# Nanobody variants against a bacterial CRM domain-containing protein

The target is a bacterial CRM domain-containing protein.

Target sequence: MAYELSPKQRKFLSGMAHSLSPVVQVGAAGLTESVFAAVSEALRRHELIKVKLPKVDSAAERHALYDTLIEGSEALRVALLGRVAVIYKPRGKDLPDKPRIQLP

Starting nanobody, numbered sequentially rather than by an antibody scheme: EVQLVESGGGLVQPGRSLTLSCAASGFNVRYFAMGWYRQAPGKQRELVAAIDVEGINYADSVKGRFTISRDNAKNSIYLQMNSLRPEDTALYYCAIPPFLPRDLSRTVKVAYWGQGTQVTVSS

Predicted starting complex, target first:
């Protein structure tokens, strides 16, 4: 059973993400295994991250890359703002030094 | 919207060849990993060949017999299947995995699937 964000939760996370810088950049080779390893590690550490997508020819292609990123990382959709994908994956437990994001 | 349409399946005798085609729309194949999966009756779906910008990989069971290729101008991928065996009988799917796995036995969640084309190898 898949967890999905409510509109209120998405707005909350988008607000939090506003000041974040992308922690992963996707190069011209696209979404590779090493990119997904970096994304998974970043999600474990931060839960909410920005990923910079490569320049592509159309918005449809950019959305397809976002869809592919979501599926491969098993993250939740927050926003796609131009080339910046905002994704969220809650940890099941608090880390000793990084508590989970508390959703409204 | 993203669509993947397979064609080229059919009934063939052992030892013969077939070429499968997958026409893509709604995206450019050059930006994505793409692959051919197959599902034999009573078995799980398995990745048999995959291609991305960096390379190509094949399952051991088809290596040397199958060739995947990509034609960016036609926005398509192909699977040339030579020396077909009864064990190759399956429903073949074009798909977009999230990336090209270095180990094809690794299971990854596929972003997009085609509807499949049947290949039957029987005398």
């Amino acid at each position: 059973m898949a967890y999905e964000l409510s509109p209120k939760q998405r707005k909350f996370l988008s607000g939090m993400a506003h000041s974040l810088s992308p922690v992963v950049q996707v190069g011209a080779a696209g979404l590779t295994e090493s990119v997904f390893a970096a994304v998974s590690e970043a999600l474990r550490r931060h839960e909410l991250i920005k990923v910079k997508l490569p320049k592509v020819d159309s918005a449809a292609e950019r959305h397809a890359l976002y869809d592919t990123l979501i599926e491969g990382s098993e993250a939740l959709r927050v926003a796609l703002l131009g080339r910046v994908a905002v994704i969220y994956k809650p940890r099941g437990k608090d880390l000793p030094d990084k508590p989970r994001i508390q959703l409204p | 919207e993203v669509q993947l349409v397979e064609s080229g399946g059919g009934l063939v005798q052992p030892g013969r060849s077939l070429t499968l085609s997958c026409a893509a729309s709604g995206f450019n194949v050059r930006y994505f990993a793409m692959g051919w999966y197959r599902q034999a009756p009573g078995k799980q779906r398995e990745l048999v060949a995959a291609i991305d910008v960096e390379g190509i990989n094949y399952a051991d069971s088809v290596k040397g017999r199958f060739t995947i290729s990509r034609d960016n101008a036609k926005n398509s991928i192909y699977l040339q299947m030579n020396s077909l065996r009864p064990e190759d009988t399956a429903l073949y799917y074009c798909a977009i995995p999230p990336f090209l796995p270095r180990d094809l036995s690794r299971t990854v969640k596929v972003a997009y699937w085609g509807q499949g084309t049947q290949v039957t190898v029987s005398s």

Every structure and outcome here is a computed prediction, with no laboratory measurement behind it.

## Variant 1

Q: How is V to S at position 53, in CDR2, predicted to fare against the starting design?

A: It fares better and becomes the incumbent. The binder's V53 only grazes A29 in a target loop, whereas S53 rests against it. In CDR1, Y31 trades its hydrogen bond to target D57 and its contact with E61 for a backbone hydrogen bond with target L31 and packing against P54. The smaller serine may let the binder settle closer to the loop.

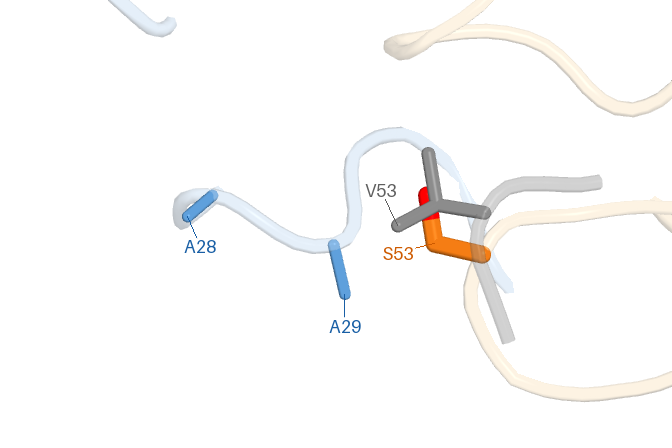
V to S at position 53, with the old side chain in gray, the new one in orange and target A28 and A29 in blue. Dashes in these pictures mark polar contacts in a single prediction; the text follows the consensus of the predictions, so the two can differ.

## Variant 2

Q: Make a call on F to H at position 99, in CDR3: keep, cut, or indifferent?

A: Indifferent; predicted binding is flat. Phenylalanine lies against target T32, E33 and F36, while histidine hydrogen-bonds to E33 and touches F36 and G72. The binder's N28 and E54 gain hydrogen bonds, but its R106 loses a salt bridge to target E33, so gains and losses may cancel.

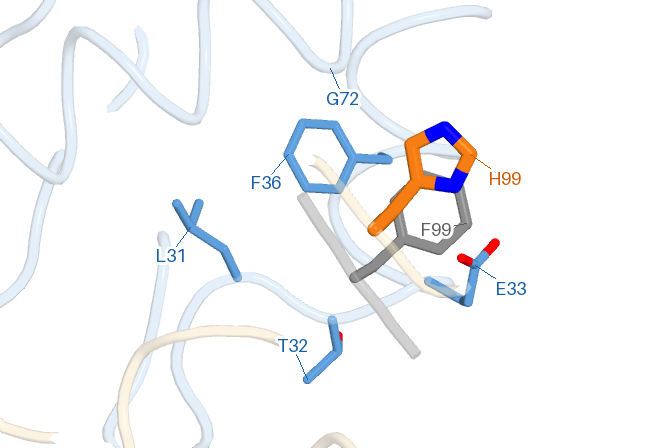
F to H at position 99, with target T32, E33, F36 and G72.

## Variant 3

Q: Rate the predicted effect of L to Y at position 100, in CDR3: helps, hurts, or neutral?

A: Neutral. Both side chains merely brush target E33, so the larger ring appears to find nothing more to hold.

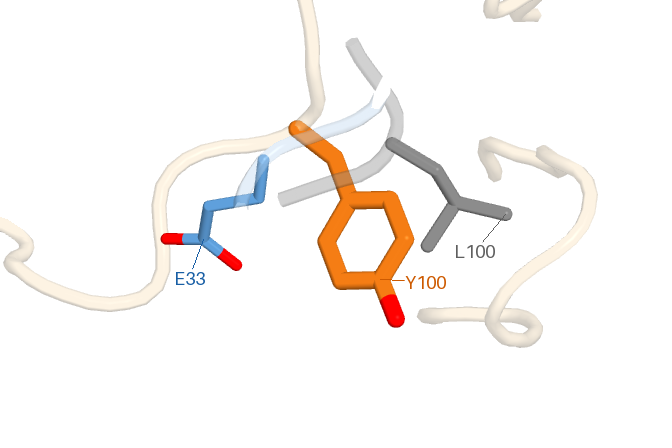
L to Y at position 100, beside target E33.

## Variant 4

Q: Does F to R at position 32, in CDR1, raise, lower, or preserve predicted binding?

A: It lowers it sharply. The binder's F32 sits against A64, L65 and T68 on a target helix. The arginine variant cannot be placed reliably on the target, so its contacts are unknown. A likely explanation is that this largely nonpolar patch suits an aromatic ring and offers little to compensate for burying a charge.

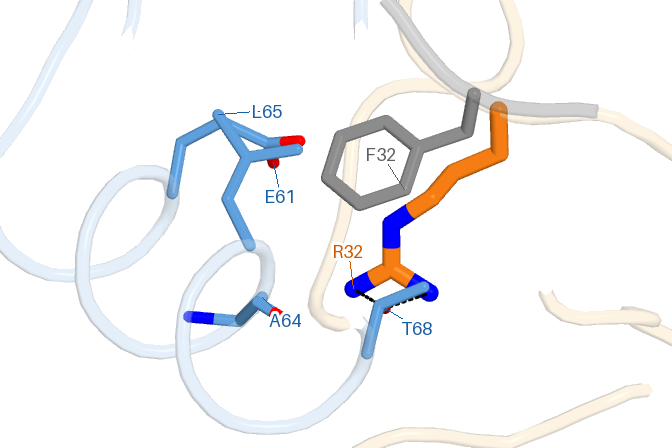
F to R at position 32, with target E61, A64, L65 and T68.

## Variant 5

Q: Sort P to Y at position 97, in CDR3, by its prediction: stronger binder, weaker binder, or no change?

A: Weaker binder. Both residues hardly reach target T68. Elsewhere, binder F32 gains packing against target L31, and binder P98 against target T68, so the contacts do not explain the decline.

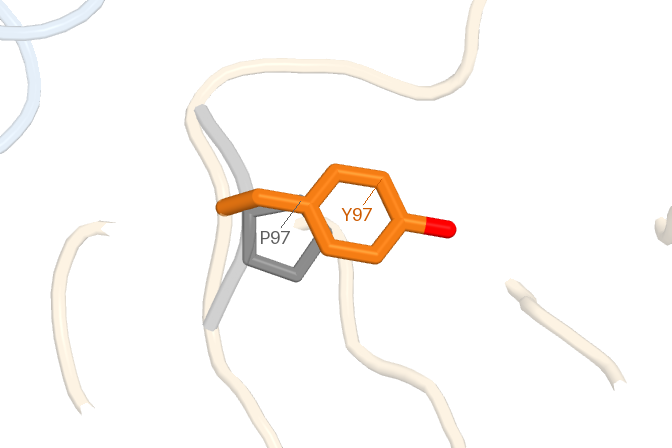
P to Y at position 97, with no target residue near enough to draw.

## Variant 6

Q: Compared with the incumbent, how is Y to F at position 112, in CDR3, expected to fare?

A: About equally. Removing the hydroxyl ends a hydrogen bond to target D67, and the ring leans on target A64 instead. That bond seems dispensable when the ring has another resting place on the helix.

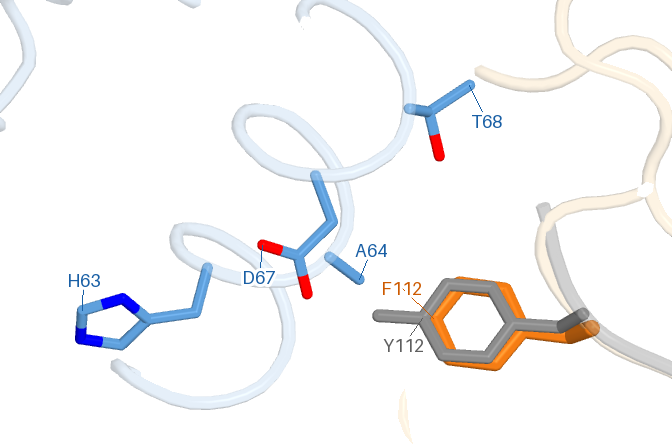
Y to F at position 112, with target H63, A64, D67 and T68.

## Variant 7

Q: Keep, cut, or indifferent: what is your call on F to L at position 99?

A: Indifferent; modelled binding holds level. Leucine retains the contact with target F36 but gives up T32 and E33. The binder's R106 loses its salt bridge, while its E54 gains hydrogen bonds to the target backbone at E33 and S34. An aromatic ring is apparently not required here.

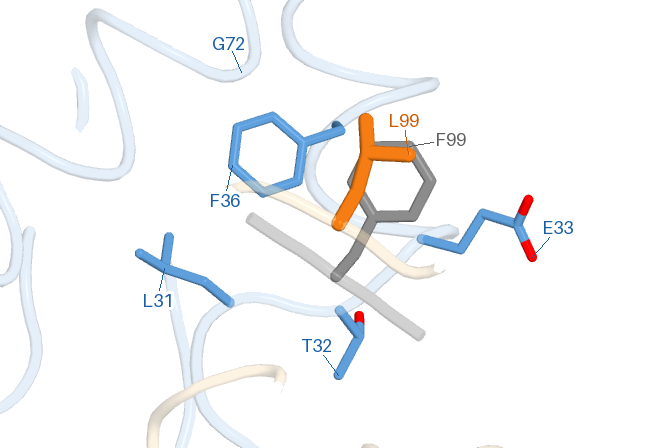
F to L at position 99, near target T32, E33, F36 and G72.

## Variant 8

Q: Is F to Y at position 99 predicted to help, hurt, or be neutral?

A: Neutral. Tyrosine covers the same target residues as phenylalanine, T32, E33 and F36, and its added hydroxyl finds no hydrogen-bond partner on the target.

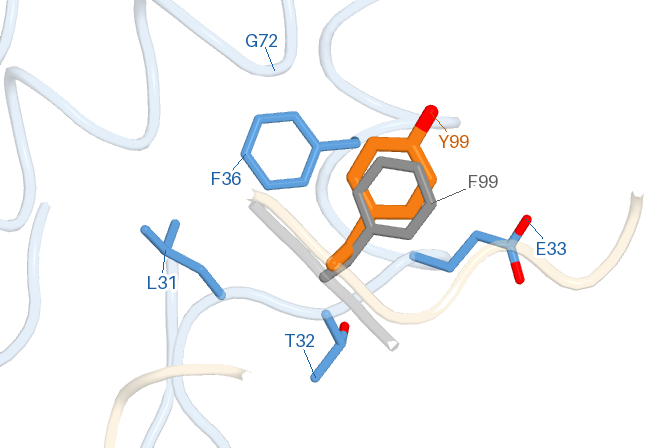
F to Y at position 99, alongside target T32, E33, F36 and G72.

## Variant 9

Q: Indicate whether K to N at position 109, in CDR3, raises, lowers, or preserves computed binding.

A: It preserves it. Lysine forms a salt bridge with target E71, and asparagine stays in contact without the charge pairing. The bridge probably contributes little, as is common when water competes for both partners.

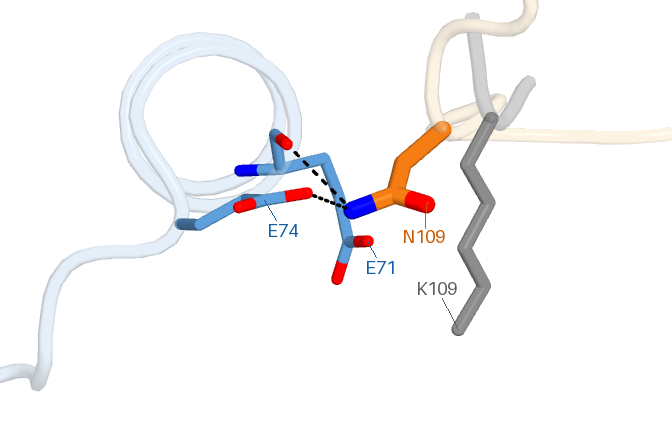
K to N at position 109, with target E71 and E74.

## Variant 10

Q: Which bin does the prediction give F to R at position 99: stronger binder, weaker binder, or no change?

A: A much stronger binder, and the new incumbent. Arginine keeps the packing against target F36, forms a salt bridge with E33, and reaches G72, hydrogen-bonding to its backbone. This comes despite binder R106 losing its own bridge to target E33, binder P98 leaving target F36 and G72, and binder D52 sitting near the like-charged E33.

The binder's N28 and E54 gain hydrogen bonds too, but they also do so with histidine at position 99, to no net benefit. The likelier cause is arginine's long, positively charged side chain, which can pair with the acid and bond to the backbone at once.

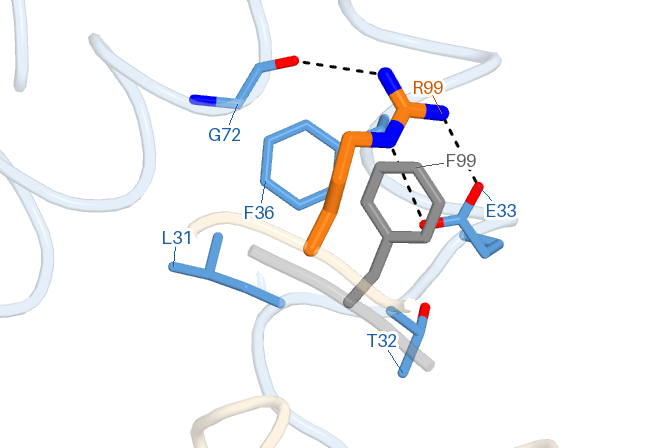
F to R at position 99, among target T32, E33, F36 and G72.

## Variant 11

Q: How does G to P at position 26, in CDR1, fare against the incumbent in the prediction?

A: It fares worse. Glycine skims target S58 and E61, and proline skims only E61. The binder's Y31 gains contact with target E61, while its E54 loses packing against target S34. These small shifts give no clear explanation, though proline may restrict a backbone that needs glycine's freedom.

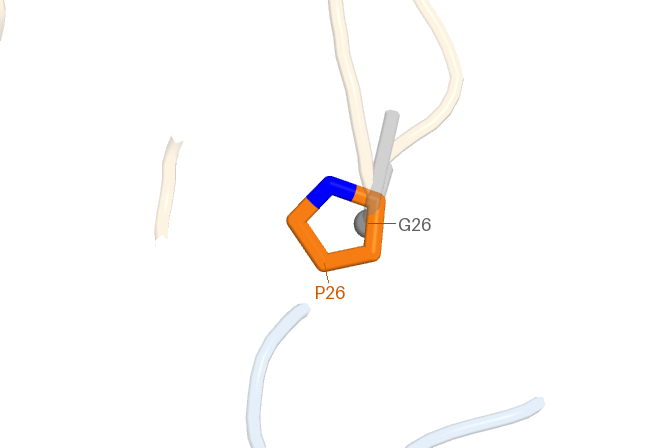
G to P at position 26, with no target residue close enough to show.

## Variant 12

Q: Give a call on E to V at position 54, in CDR2: keep, cut, or indifferent?

A: Cut; predicted binding worsens greatly. In the incumbent, E54 nestles against target T32 and S34, hydrogen-bonding to both and to the S34 backbone. Valine keeps only a glancing contact with T32. A carboxylate can accept hydrogen bonds from hydroxyls and backbone amides, which valine's side chain cannot, and this probably accounts for the loss.

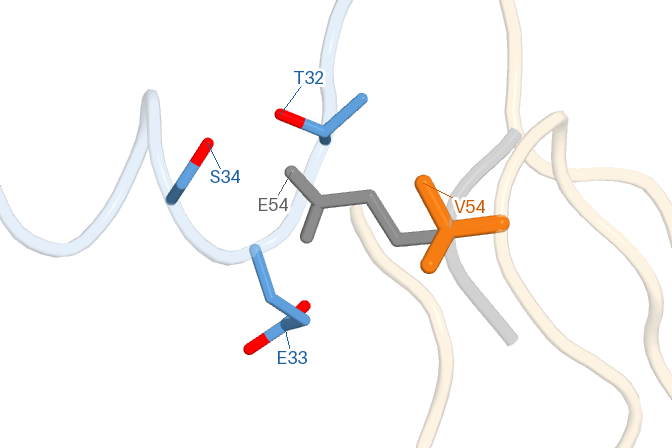
E to V at position 54, with target T32, E33 and S34.

## Variant 13

Q: Rate P to L at position 97 as modelled: helps, hurts, or neutral?

A: Neutral. Leucine, like proline, scarcely meets target T68. Since leucine is tolerated, the setback with tyrosine may reflect its bulky ring more than a need for proline, although the two swaps are made on different incumbents.

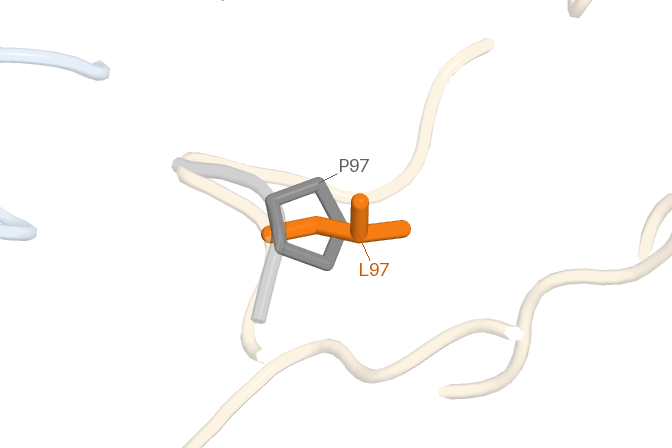
P to L at position 97, with no target residue within drawing range.

## Variant 14

Q: Is K to R at position 109 expected to raise, lower, or preserve binding?

A: Preserve it. In this incumbent the lysine makes only faint contact with target E71, while arginine presses against it and forms a salt bridge. Together with the asparagine variant, this suggests that neither gaining nor losing this charge pair matters much.

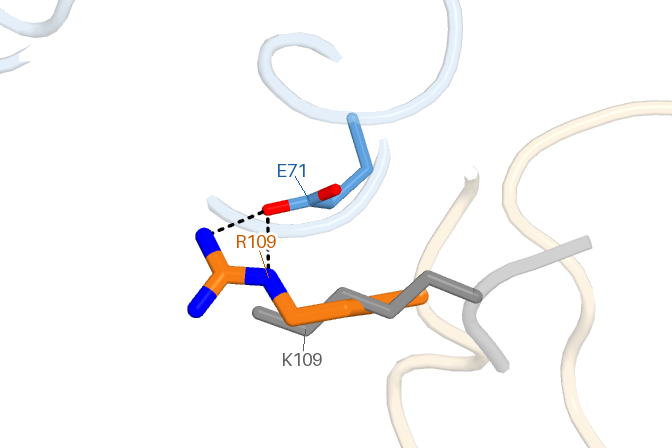
K to R at position 109, beside target E71.

## Variant 15

Q: Sort A to I at position 111, in CDR3: stronger binder, weaker binder, or no change?

A: A stronger binder by prediction, so it becomes the incumbent. Alanine has no consistent target contact at this stage, whereas isoleucine lies across D67, T68 and E71 on the target helix. The larger side chain plausibly fills a gap, since even polar and acidic residues offer carbon atoms to pack against.

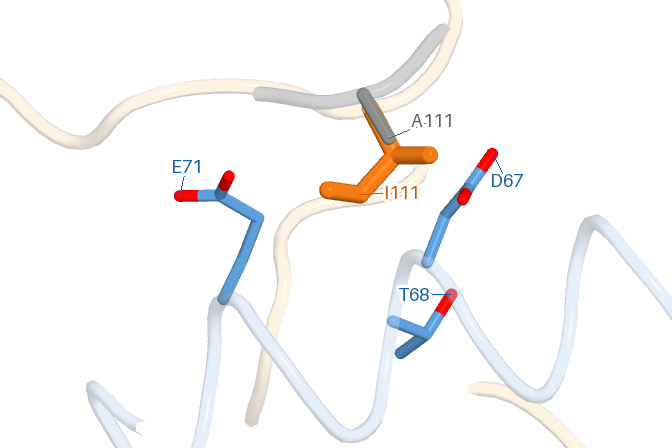
A to I at position 111, with target D67, T68 and E71.

## Variant 16

Q: How is P to H at position 98, in CDR3, predicted to fare beside the incumbent?

A: It fares worse. Proline rests on target E71, and histidine touches both E71 and G72, while binder K109 loses its packing against E71. The contacts alone do not settle why. Proline's rigidity may help position the neighbouring R99.

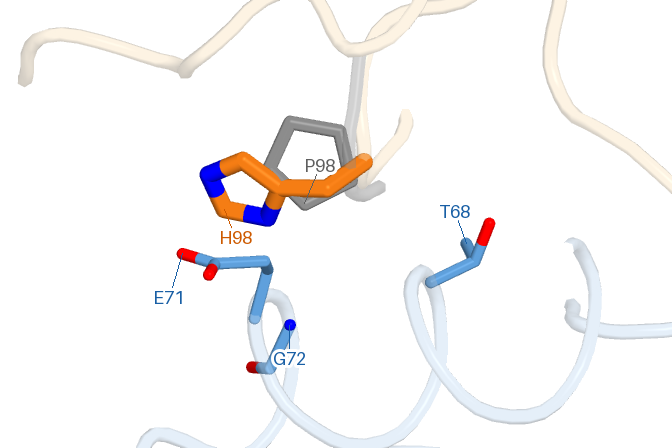
P to H at position 98, with target T68, E71 and G72.

## Variant 17

Q: What is the call on F to R at position 27, in CDR1: keep, cut, or indifferent?

A: Indifferent; computed binding is about the same, and the incumbent stays. Phenylalanine contacts target E61, while arginine contacts A64. Among other shifts, binder Y31 gains packing against target L65 and binder N28 loses a hydrogen bond to target E61. Position 27 may be less enclosed than position 32, where the same swap is costly.

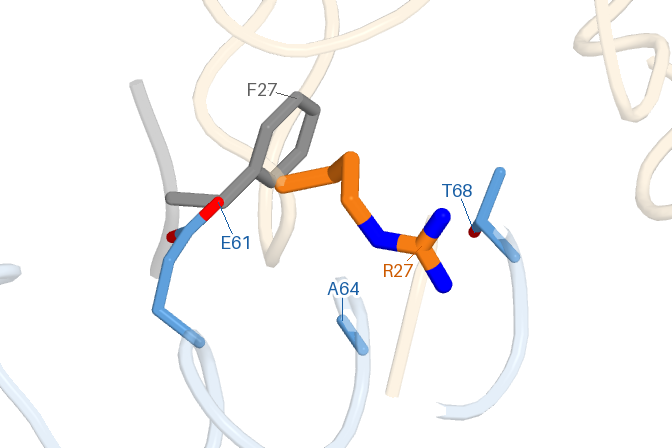
F to R at position 27, with target E61, A64 and T68.

## The resulting design

The best design overall is variant 15, which carries V to S at position 53, F to R at position 99 and A to I at position 111. It is predicted to bind far better than the start, and its interface is modelled with confidence.

Final sequence: EVQLVESGGGLVQPGRSLTLSCAASGFNVRYFAMGWYRQAPGKQRELVAAIDSEGINYADSVKGRFTISRDNAKNSIYLQMNSLRPEDTALYYCAIPPRLPRDLSRTVKVIYWGQGTQVTVSS

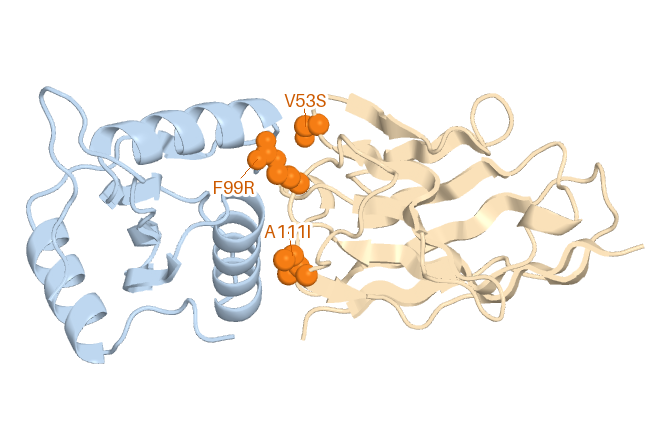
The whole final complex, with the target in pale blue, the binder in pale orange and the side chains that differ from the start as orange spheres.

## What this target wants from a binder

Around the target's A29 to F36 stretch, the predictions favor well-placed polar side chains. These are a small serine at binder position 53, which in the final design hydrogen-bonds to the target's A29 backbone, a glutamate at 54 to bond with target T32 and S34, and an arginine at 99 to link target E33 and the G72 backbone.

Along the target helix from A64 to E71, they favor nonpolar packing, with phenylalanine at binder position 32 and isoleucine at 111. Binder positions 27, 100, 109 and 112 tolerate the swaps tried, and a salt bridge from 109 brings no clear predicted gain.

The predictions argue most strongly against arginine at binder position 32 and valine at 54. They also disfavor proline at 26, tyrosine at 97 and histidine at 98, where loop shape may matter more than direct contact.